Target, the pentacotripeptide-repeat region of a PRORP domain-containing protein from Malus baccata: MLRKDFRPECSTTDVLIQGLCDASRALEALNIMRGATIDFGFRSTEKSYENLIRGLCEDEKLEEVLKLQAKMVGKRFKPNSEVYNAFISGYMKQGNKEVAERLKIEMLDA

Starting nanobody, numbered sequentially along the chain: QVQLVETGGGLVQPGGSLRLSCTASGFDISLYDMTWYRQAPGKQRELVAVIKMLSGETNYTDSVRGRFTISRDNTKNMVYLQMNSLKPEDTAVYYCNVKGRNSWGQGTQVTVSS

Predicted starting complex, target first:
Amino acid sequence: MLRKDFRPECSTTDVLIQGLCDASRALEALNIMRGATIDFGFRSTEKSYENLIRGLCEDEKLEEVLKLQAKMVGKRFKPNSEVYNAFISGYMKQGNKEVAERLKIEMLDA
Amino acid sequence: QVQLVETGGGLVQPGGSLRLSCTASGFDISLYDMTWYRQAPGKQRELVAVIKMLSGETNYTDSVRGRFTISRDNTKNMVYLQMNSLKPEDTAVYYCNVKGRNSWGQGTQVTVSS
């Protein structure tokens, strides 16, 4: 019986990221994804990045999520409406209506 | 308290290249659309390029499209304008700004002449 050493699969990591985000632990999910990228060359799906962005916005980690989104732009992953709405909601929660309004305008122009 | 300082201008021959830099202080550029404008002698200031806050999408006035590239580095709080294939009509003072803001720095002079 052979036991194969096993890299995290995309779907397994996606489930862990989702679970941590649902538990308001999006920074831990971010750190896990960064570690998987470094250690195993893991490449997340767009859905996993979207879930992580949503989770970070819900947890009000807006500085961290802006850095992540800028990195995603460099990888040619354009924000969709769910990403925009996550950022808009996050800034609204913090009372930053001006940034939220600029993002609504940017989303409509996209 | 809000400052935008433009650098990198100079005298260059037609066909040459320059890279302009904009150092922002007193605010976080990552929260804004950023722009480059230029003003030639005797003319009104005109928009050259814009880069959006979240998508990073860029747009350019027609006369510079394909020759100029706006970019940003949010970690350094800086904006750039790479200018290639420069023409005499690109001669102007160049300004960076936050989109919609109507307060201007000193700018940086770009002169394209044979």

All structures and binding effects here are computed, not measured.

## Design 1

Against the starting template, Ser30Ile/Met53Val computes as strongly negative for binding. Binder residue 30, in CDR1, only grazes target Leu66, whereas Met53, in CDR2, rests on target Val99 and Leu103. The variant has no reliable pose. A shorter, branched valine may not reach that hydrophobic pair, but either swap could be responsible.

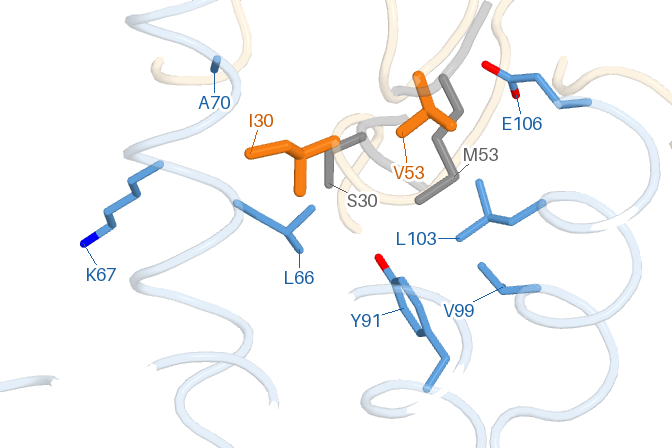
Ser30Ile/Met53Val, with old side chains gray, new ones orange, and target residues including Leu66, Val99 and Leu103 blue. Only one of the repeated predictions is pictured each time, with dashes for its possible hydrogen bonds; the description keeps to bonds found in a majority of the models.

## Design 2

Following Leu54Tyr, the nanobody is predicted to bind less tightly than the template. Its CDR2 leucine nestles among target Gln69, Tyr84, Phe87 and Leu103. The tyrosine variant cannot be placed with confidence, suggesting that this pocket between helices is particular about shape.

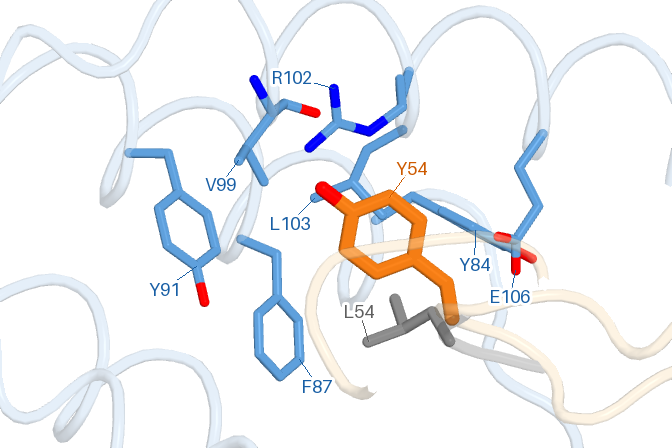
Leu54Tyr laid onto the template's pose, near target Tyr84, Phe87 and Leu103.

## Design 3

Adding Ser30Ala/Glu57Asp should make binding tighter. Binder residue 30 still only brushes target Leu66. In CDR2, Glu57 has no stable partner, but Asp57 forms a salt bridge with target Lys78, and binder Leu54 picks up target Pro79. The shorter acid may position its charge better, though the swaps are not tested separately. Both enter the template.

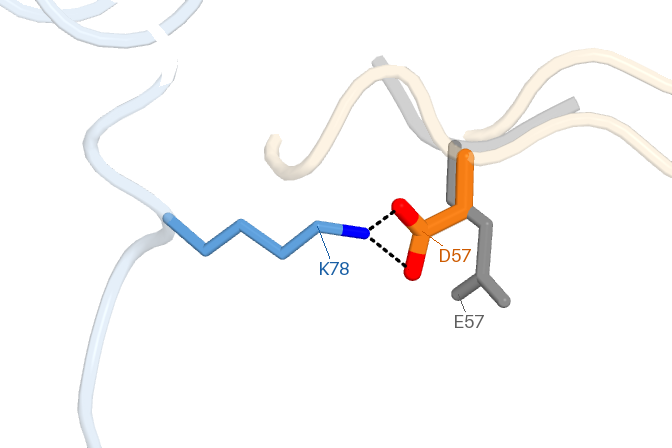
Glu57Asp beside target Lys78.

## Design 4

The predicted effect of Lys52Glu is to reduce binding sharply relative to the template. Binder Lys52 lies against target Glu106, so the swap puts an acid beside an acid, and no dependable pose emerges. Repulsion is a plausible cause in this particular template, where binder Asp33 also sits near that glutamate.

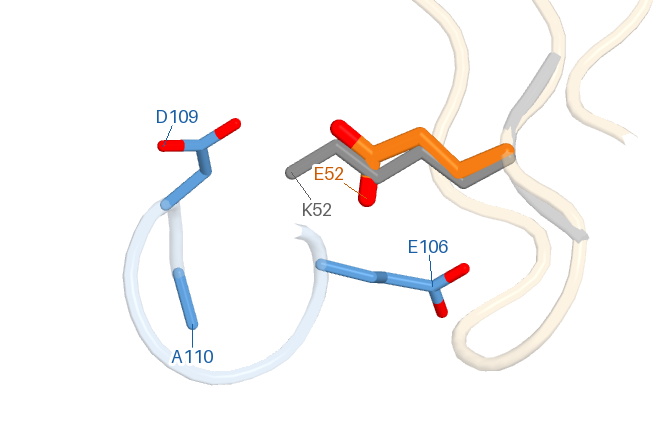
Lys52Glu laid onto the template's pose, near target Glu106 and Asp109.

## Design 5

Owing to Tyr32Leu/Asp57Glu, the modelled complex weakens greatly. The swaps remove the CDR1 ring lying against target Arg102 and the aspartate paired with target Lys78. Either loss could matter, and the new pose is too uncertain to interpret.

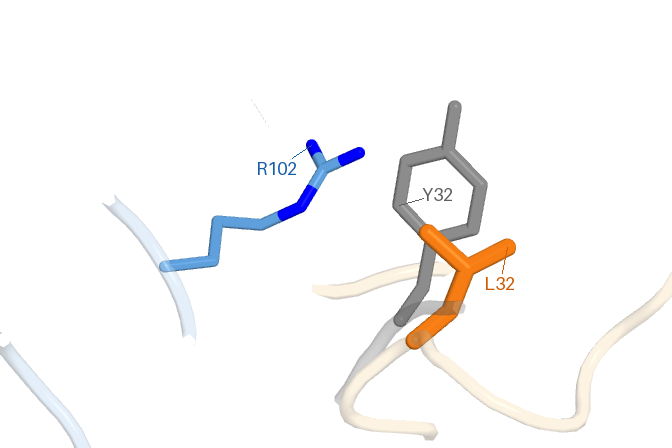
Tyr32Leu beside target Arg102.

## Design 6

Leu31Ile/Leu54Ile computes as strongly negative for binding against the template. Binder Leu31 sits on target Tyr91 and Val99, while Leu54 occupies the pocket by target Phe87. The variant finds no convincing pose. Isoleucine is similarly hydrophobic but branches nearer the backbone, so shape probably matters at one or both sites.

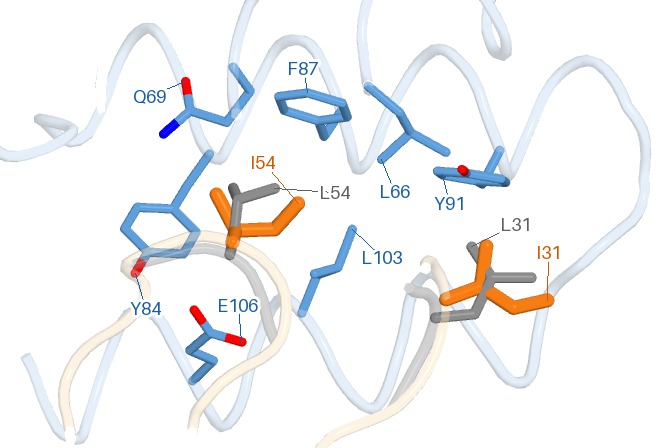
Leu31Ile/Leu54Ile with target Tyr84, Phe87, Tyr91 and Leu103.

## Design 7

Following Gly56Glu, the nanobody is expected to bind about as tightly as the template. The CDR2 glycine hardly reaches target Val73, whereas glutamate lies against it. A charged group beside a hydrophobic residue may offset the extra contact. The template keeps glycine.

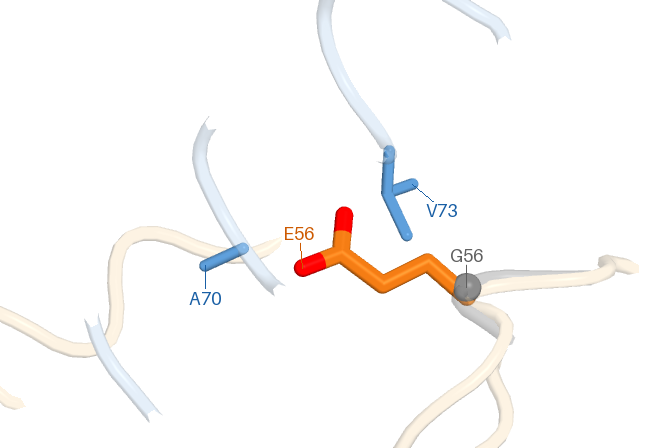
Gly56Glu with target Ala70 and Val73.

## Design 8

Adding Leu31His/Met53Leu should make binding much weaker. Both original side chains cover target Val99, with one also reaching target Tyr91 and the other Leu103. Histidine is more polar than leucine, and leucine is shorter than methionine, so either swap might disturb this patch. No trustworthy pose shows which.

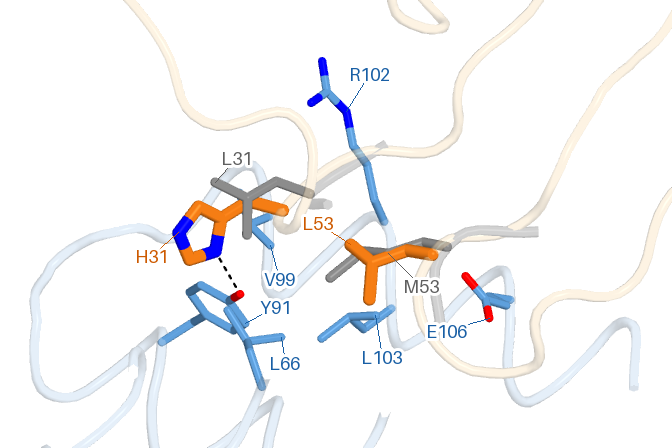
Leu31His/Met53Leu with target Tyr91, Val99 and Leu103.

## Design 9

Relative to the template, Ser55Ala reduces predicted binding. In CDR2, alanine keeps serine's contact with target Pro79 and its backbone hydrogen bond to target Glu106. It lacks the hydroxyl that also bonds to that glutamate, which probably explains the drop.

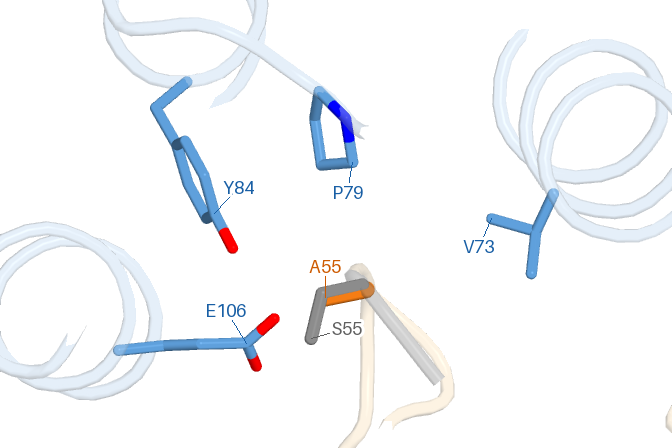
Ser55Ala with target Pro79, Tyr84 and Glu106.

## Design 10

Owing to Ser55Lys, the complex is predicted to weaken. Lysine lies along target Glu106, bonds to the backbone of target Asp109 and adds a backbone hydrogen bond with target Lys78. Serine's side-chain bond to Glu106 is lost, however, and the contacts of a long, flexible replacement apparently do not compensate.

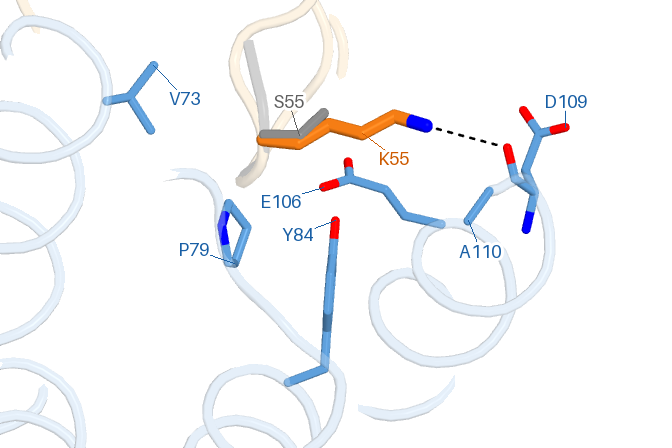
Ser55Lys with target Pro79, Glu106 and Asp109.

## Design 11

Against the template, Tyr32Val/Asp33Gly computes as positive for binding. Valine still touches target Arg102, and glycine removes a CDR1 acid from beside target Glu106. Binder Lys52 gains a hydrogen bond to the backbone of target Asp109, and binder Lys99 a salt bridge to its side chain, although binder Ser55 loses its side-chain bond to Glu106. Relief of repulsion may drive the gain. Both swaps carry forward.

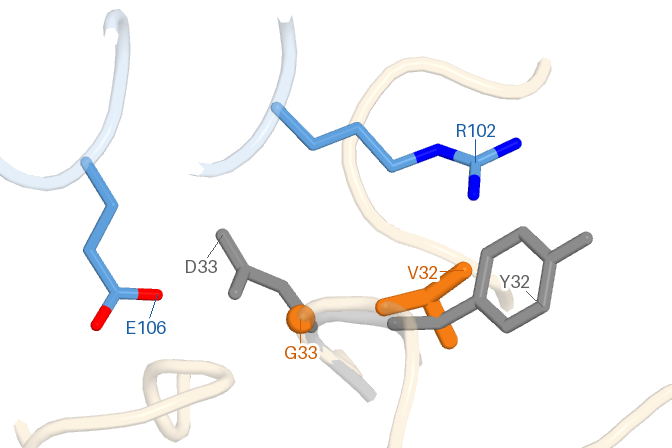
Tyr32Val/Asp33Gly with target Arg102 and Glu106.

## Design 12

Following Leu31Ile/Leu54Gly/Ser55Glu/Gly56Ser, the nanobody should bind far less tightly than the template. Glycine removes the side chain that fills the pocket at target Tyr84 and Phe87, and binder Glu55 brings an acid toward target Glu106. Both look costly, but the pose is unresolved and the other swaps may contribute.

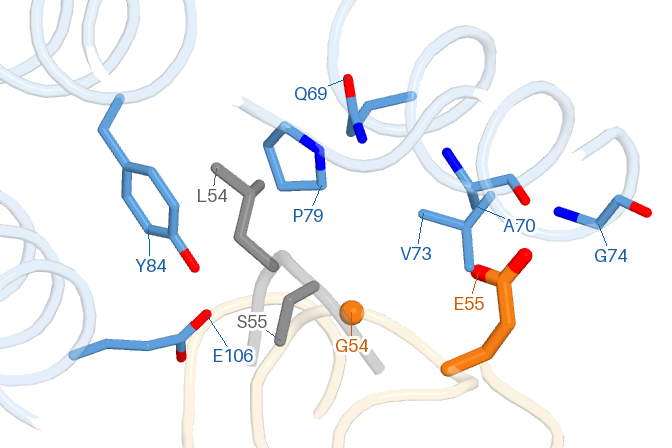
Leu54Gly/Ser55Glu laid onto the template's pose, near target Pro79, Tyr84 and Glu106.

## Design 13

Adding Val32Tyr should make binding tighter. Both residues meet target Arg102, but a ring probably offers its flat guanidinium group a broader surface. The gain comes even though binder Leu31 loses target Val99 and binder Lys99 loses its salt bridge. This new template differs from design 3 only by Asp33Gly, so that swap is favorable by itself.

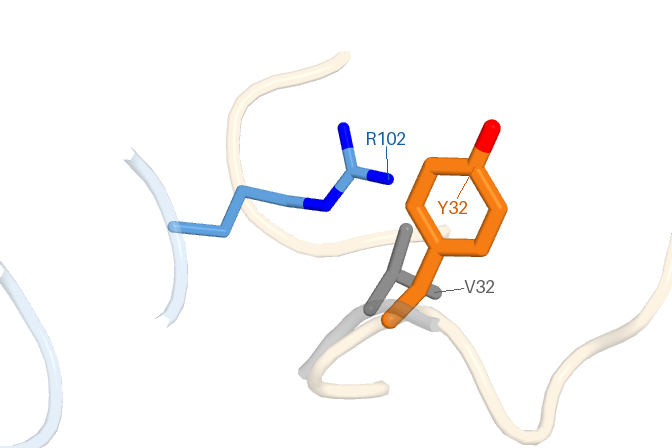
Val32Tyr beside target Arg102.

## Design 14

The computed effect of Tyr32Trp/Lys52Glu/Ser55Asn/Gly56Phe is to improve binding over the template. Tryptophan keeps a ring on target Arg102. Asparagine hydrogen bonds to target Tyr84 and makes backbone bonds with target Lys78 and Glu106. Phenylalanine covers hydrophobic target Ala70 and Val73, and binder Leu31 and Met53 regain target Val99.

Binder Glu52 sits near the like charge of target Glu106, yet is tolerated here, unlike in design 4. The absence of binder Asp33 or the new contacts may account for that. All four swaps join the template, with none individually credited.

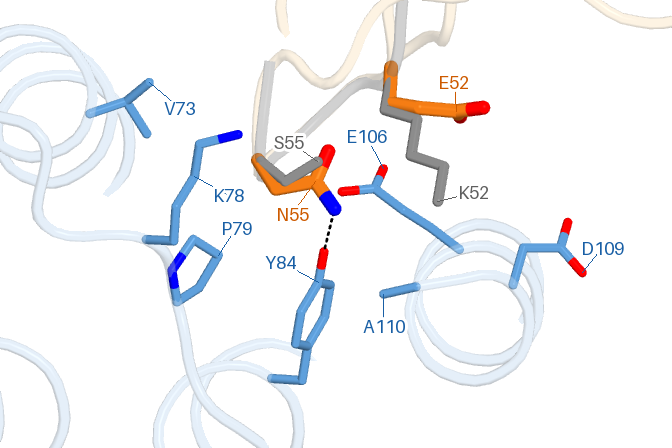
Lys52Glu/Ser55Asn with target Lys78, Pro79, Tyr84 and Glu106.

## Design 15

Owing to Leu31His/Leu54Gly/Asn55Trp/Asp57Glu, the predicted complex weakens greatly. Histidine preserves the contacts of binder Leu31, but glycine gives up the pocket packing and glutamate loses the salt bridge to target Lys78. Tryptophan spreads over target Met72, Val73, Pro79, Val83 and Phe87 while dropping the bond to Tyr84. That added surface seemingly cannot repay the losses.

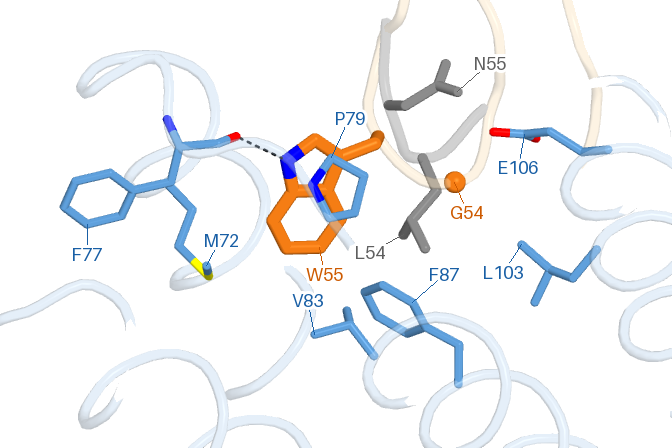
Leu54Gly/Asn55Trp with target Met72, Pro79, Val83 and Phe87.

## Design 16

Asn55Glu/Asp57Arg computes as strongly negative for binding against the template. Glutamate keeps only target Pro79, losing the hydrogen bonds to target Lys78, Tyr84 and Glu106. Arginine gives up the salt bridge and merely skims target Ala110. Binder Phe56 also leaves target Val73, though binder Lys99 pairs with target Asp109. Each new charge matches that of a former partner, so repulsion is a likely contributor.

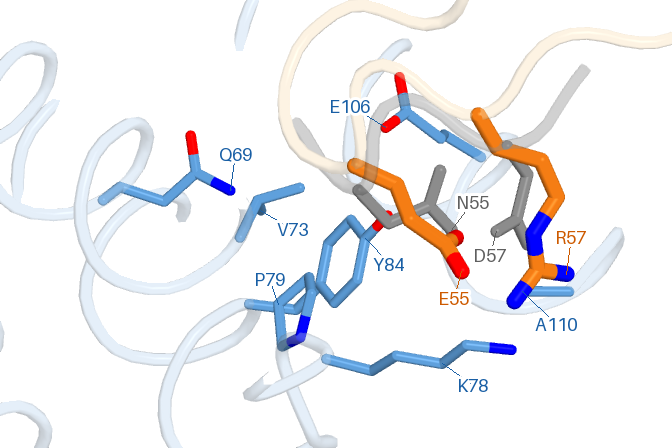
Asn55Glu/Asp57Arg with target Lys78, Pro79, Glu106 and Ala110.

## Design 17

Following Glu52Arg/Leu54Gln/Asn55His/Asp57Glu, the nanobody is expected to bind far less tightly than the template. A polar glutamine replaces the pocket leucine, and the side chains bonded to target Tyr84 and Lys78 both change. Without a credible pose, the contacts cannot apportion the loss.

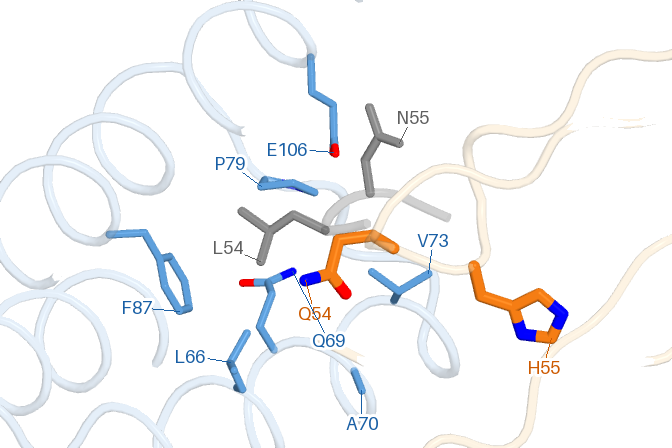
Leu54Gln/Asn55His laid onto the template's pose, near target Gln69, Pro79, Phe87 and Glu106.

## Final template

Design 14 is the best overall and is predicted to bind far better than the start. It carries Ser30Ala/Tyr32Trp/Asp33Gly/Lys52Glu/Ser55Asn/Gly56Phe/Glu57Asp.

Final sequence: QVQLVETGGGLVQPGGSLRLSCTASGFDIALWGMTWYRQAPGKQRELVAVIEMLNFDTNYTDSVRGRFTISRDNTKNMVYLQMNSLKPEDTAVYYCNVKGRNSWGQGTQVTVSS

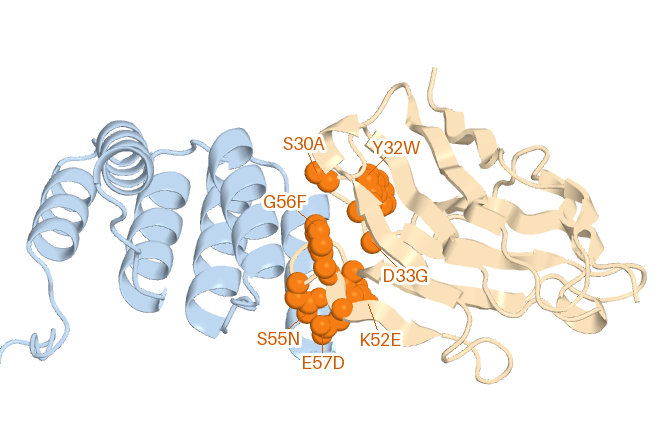
The final complex, with the target pale blue, the binder pale orange and side chains that differ from the start as orange spheres.

## What the target wants

The predictions favor a hydrophobic core supplied by CDR1 and CDR2. Binder Leu54 fills the pocket lined by target Tyr84, Phe87 and Leu103, while binder Leu31 and Met53 cover the patch around target Val99. Every design that changes one of these three fares worse, though only Leu54 is swapped alone.

Around that core, they favor an aromatic at binder position 32 against target Arg102, a small hydrogen-bonding residue at 55 (serine or asparagine), and aspartate at 57 facing target Lys78. Phenylalanine at 56 appears to suit target Ala70 and Val73. The evidence for Phe56 and Asp57 comes from combined swaps.

The predictions argue against alanine or lysine at binder position 55, and against crowding acids near target Glu106. Glycine does better than aspartate at 33, both designs with glutamate at 55 fare badly, and glutamate at 52 is tolerated only alongside other swaps, with Asp33 gone.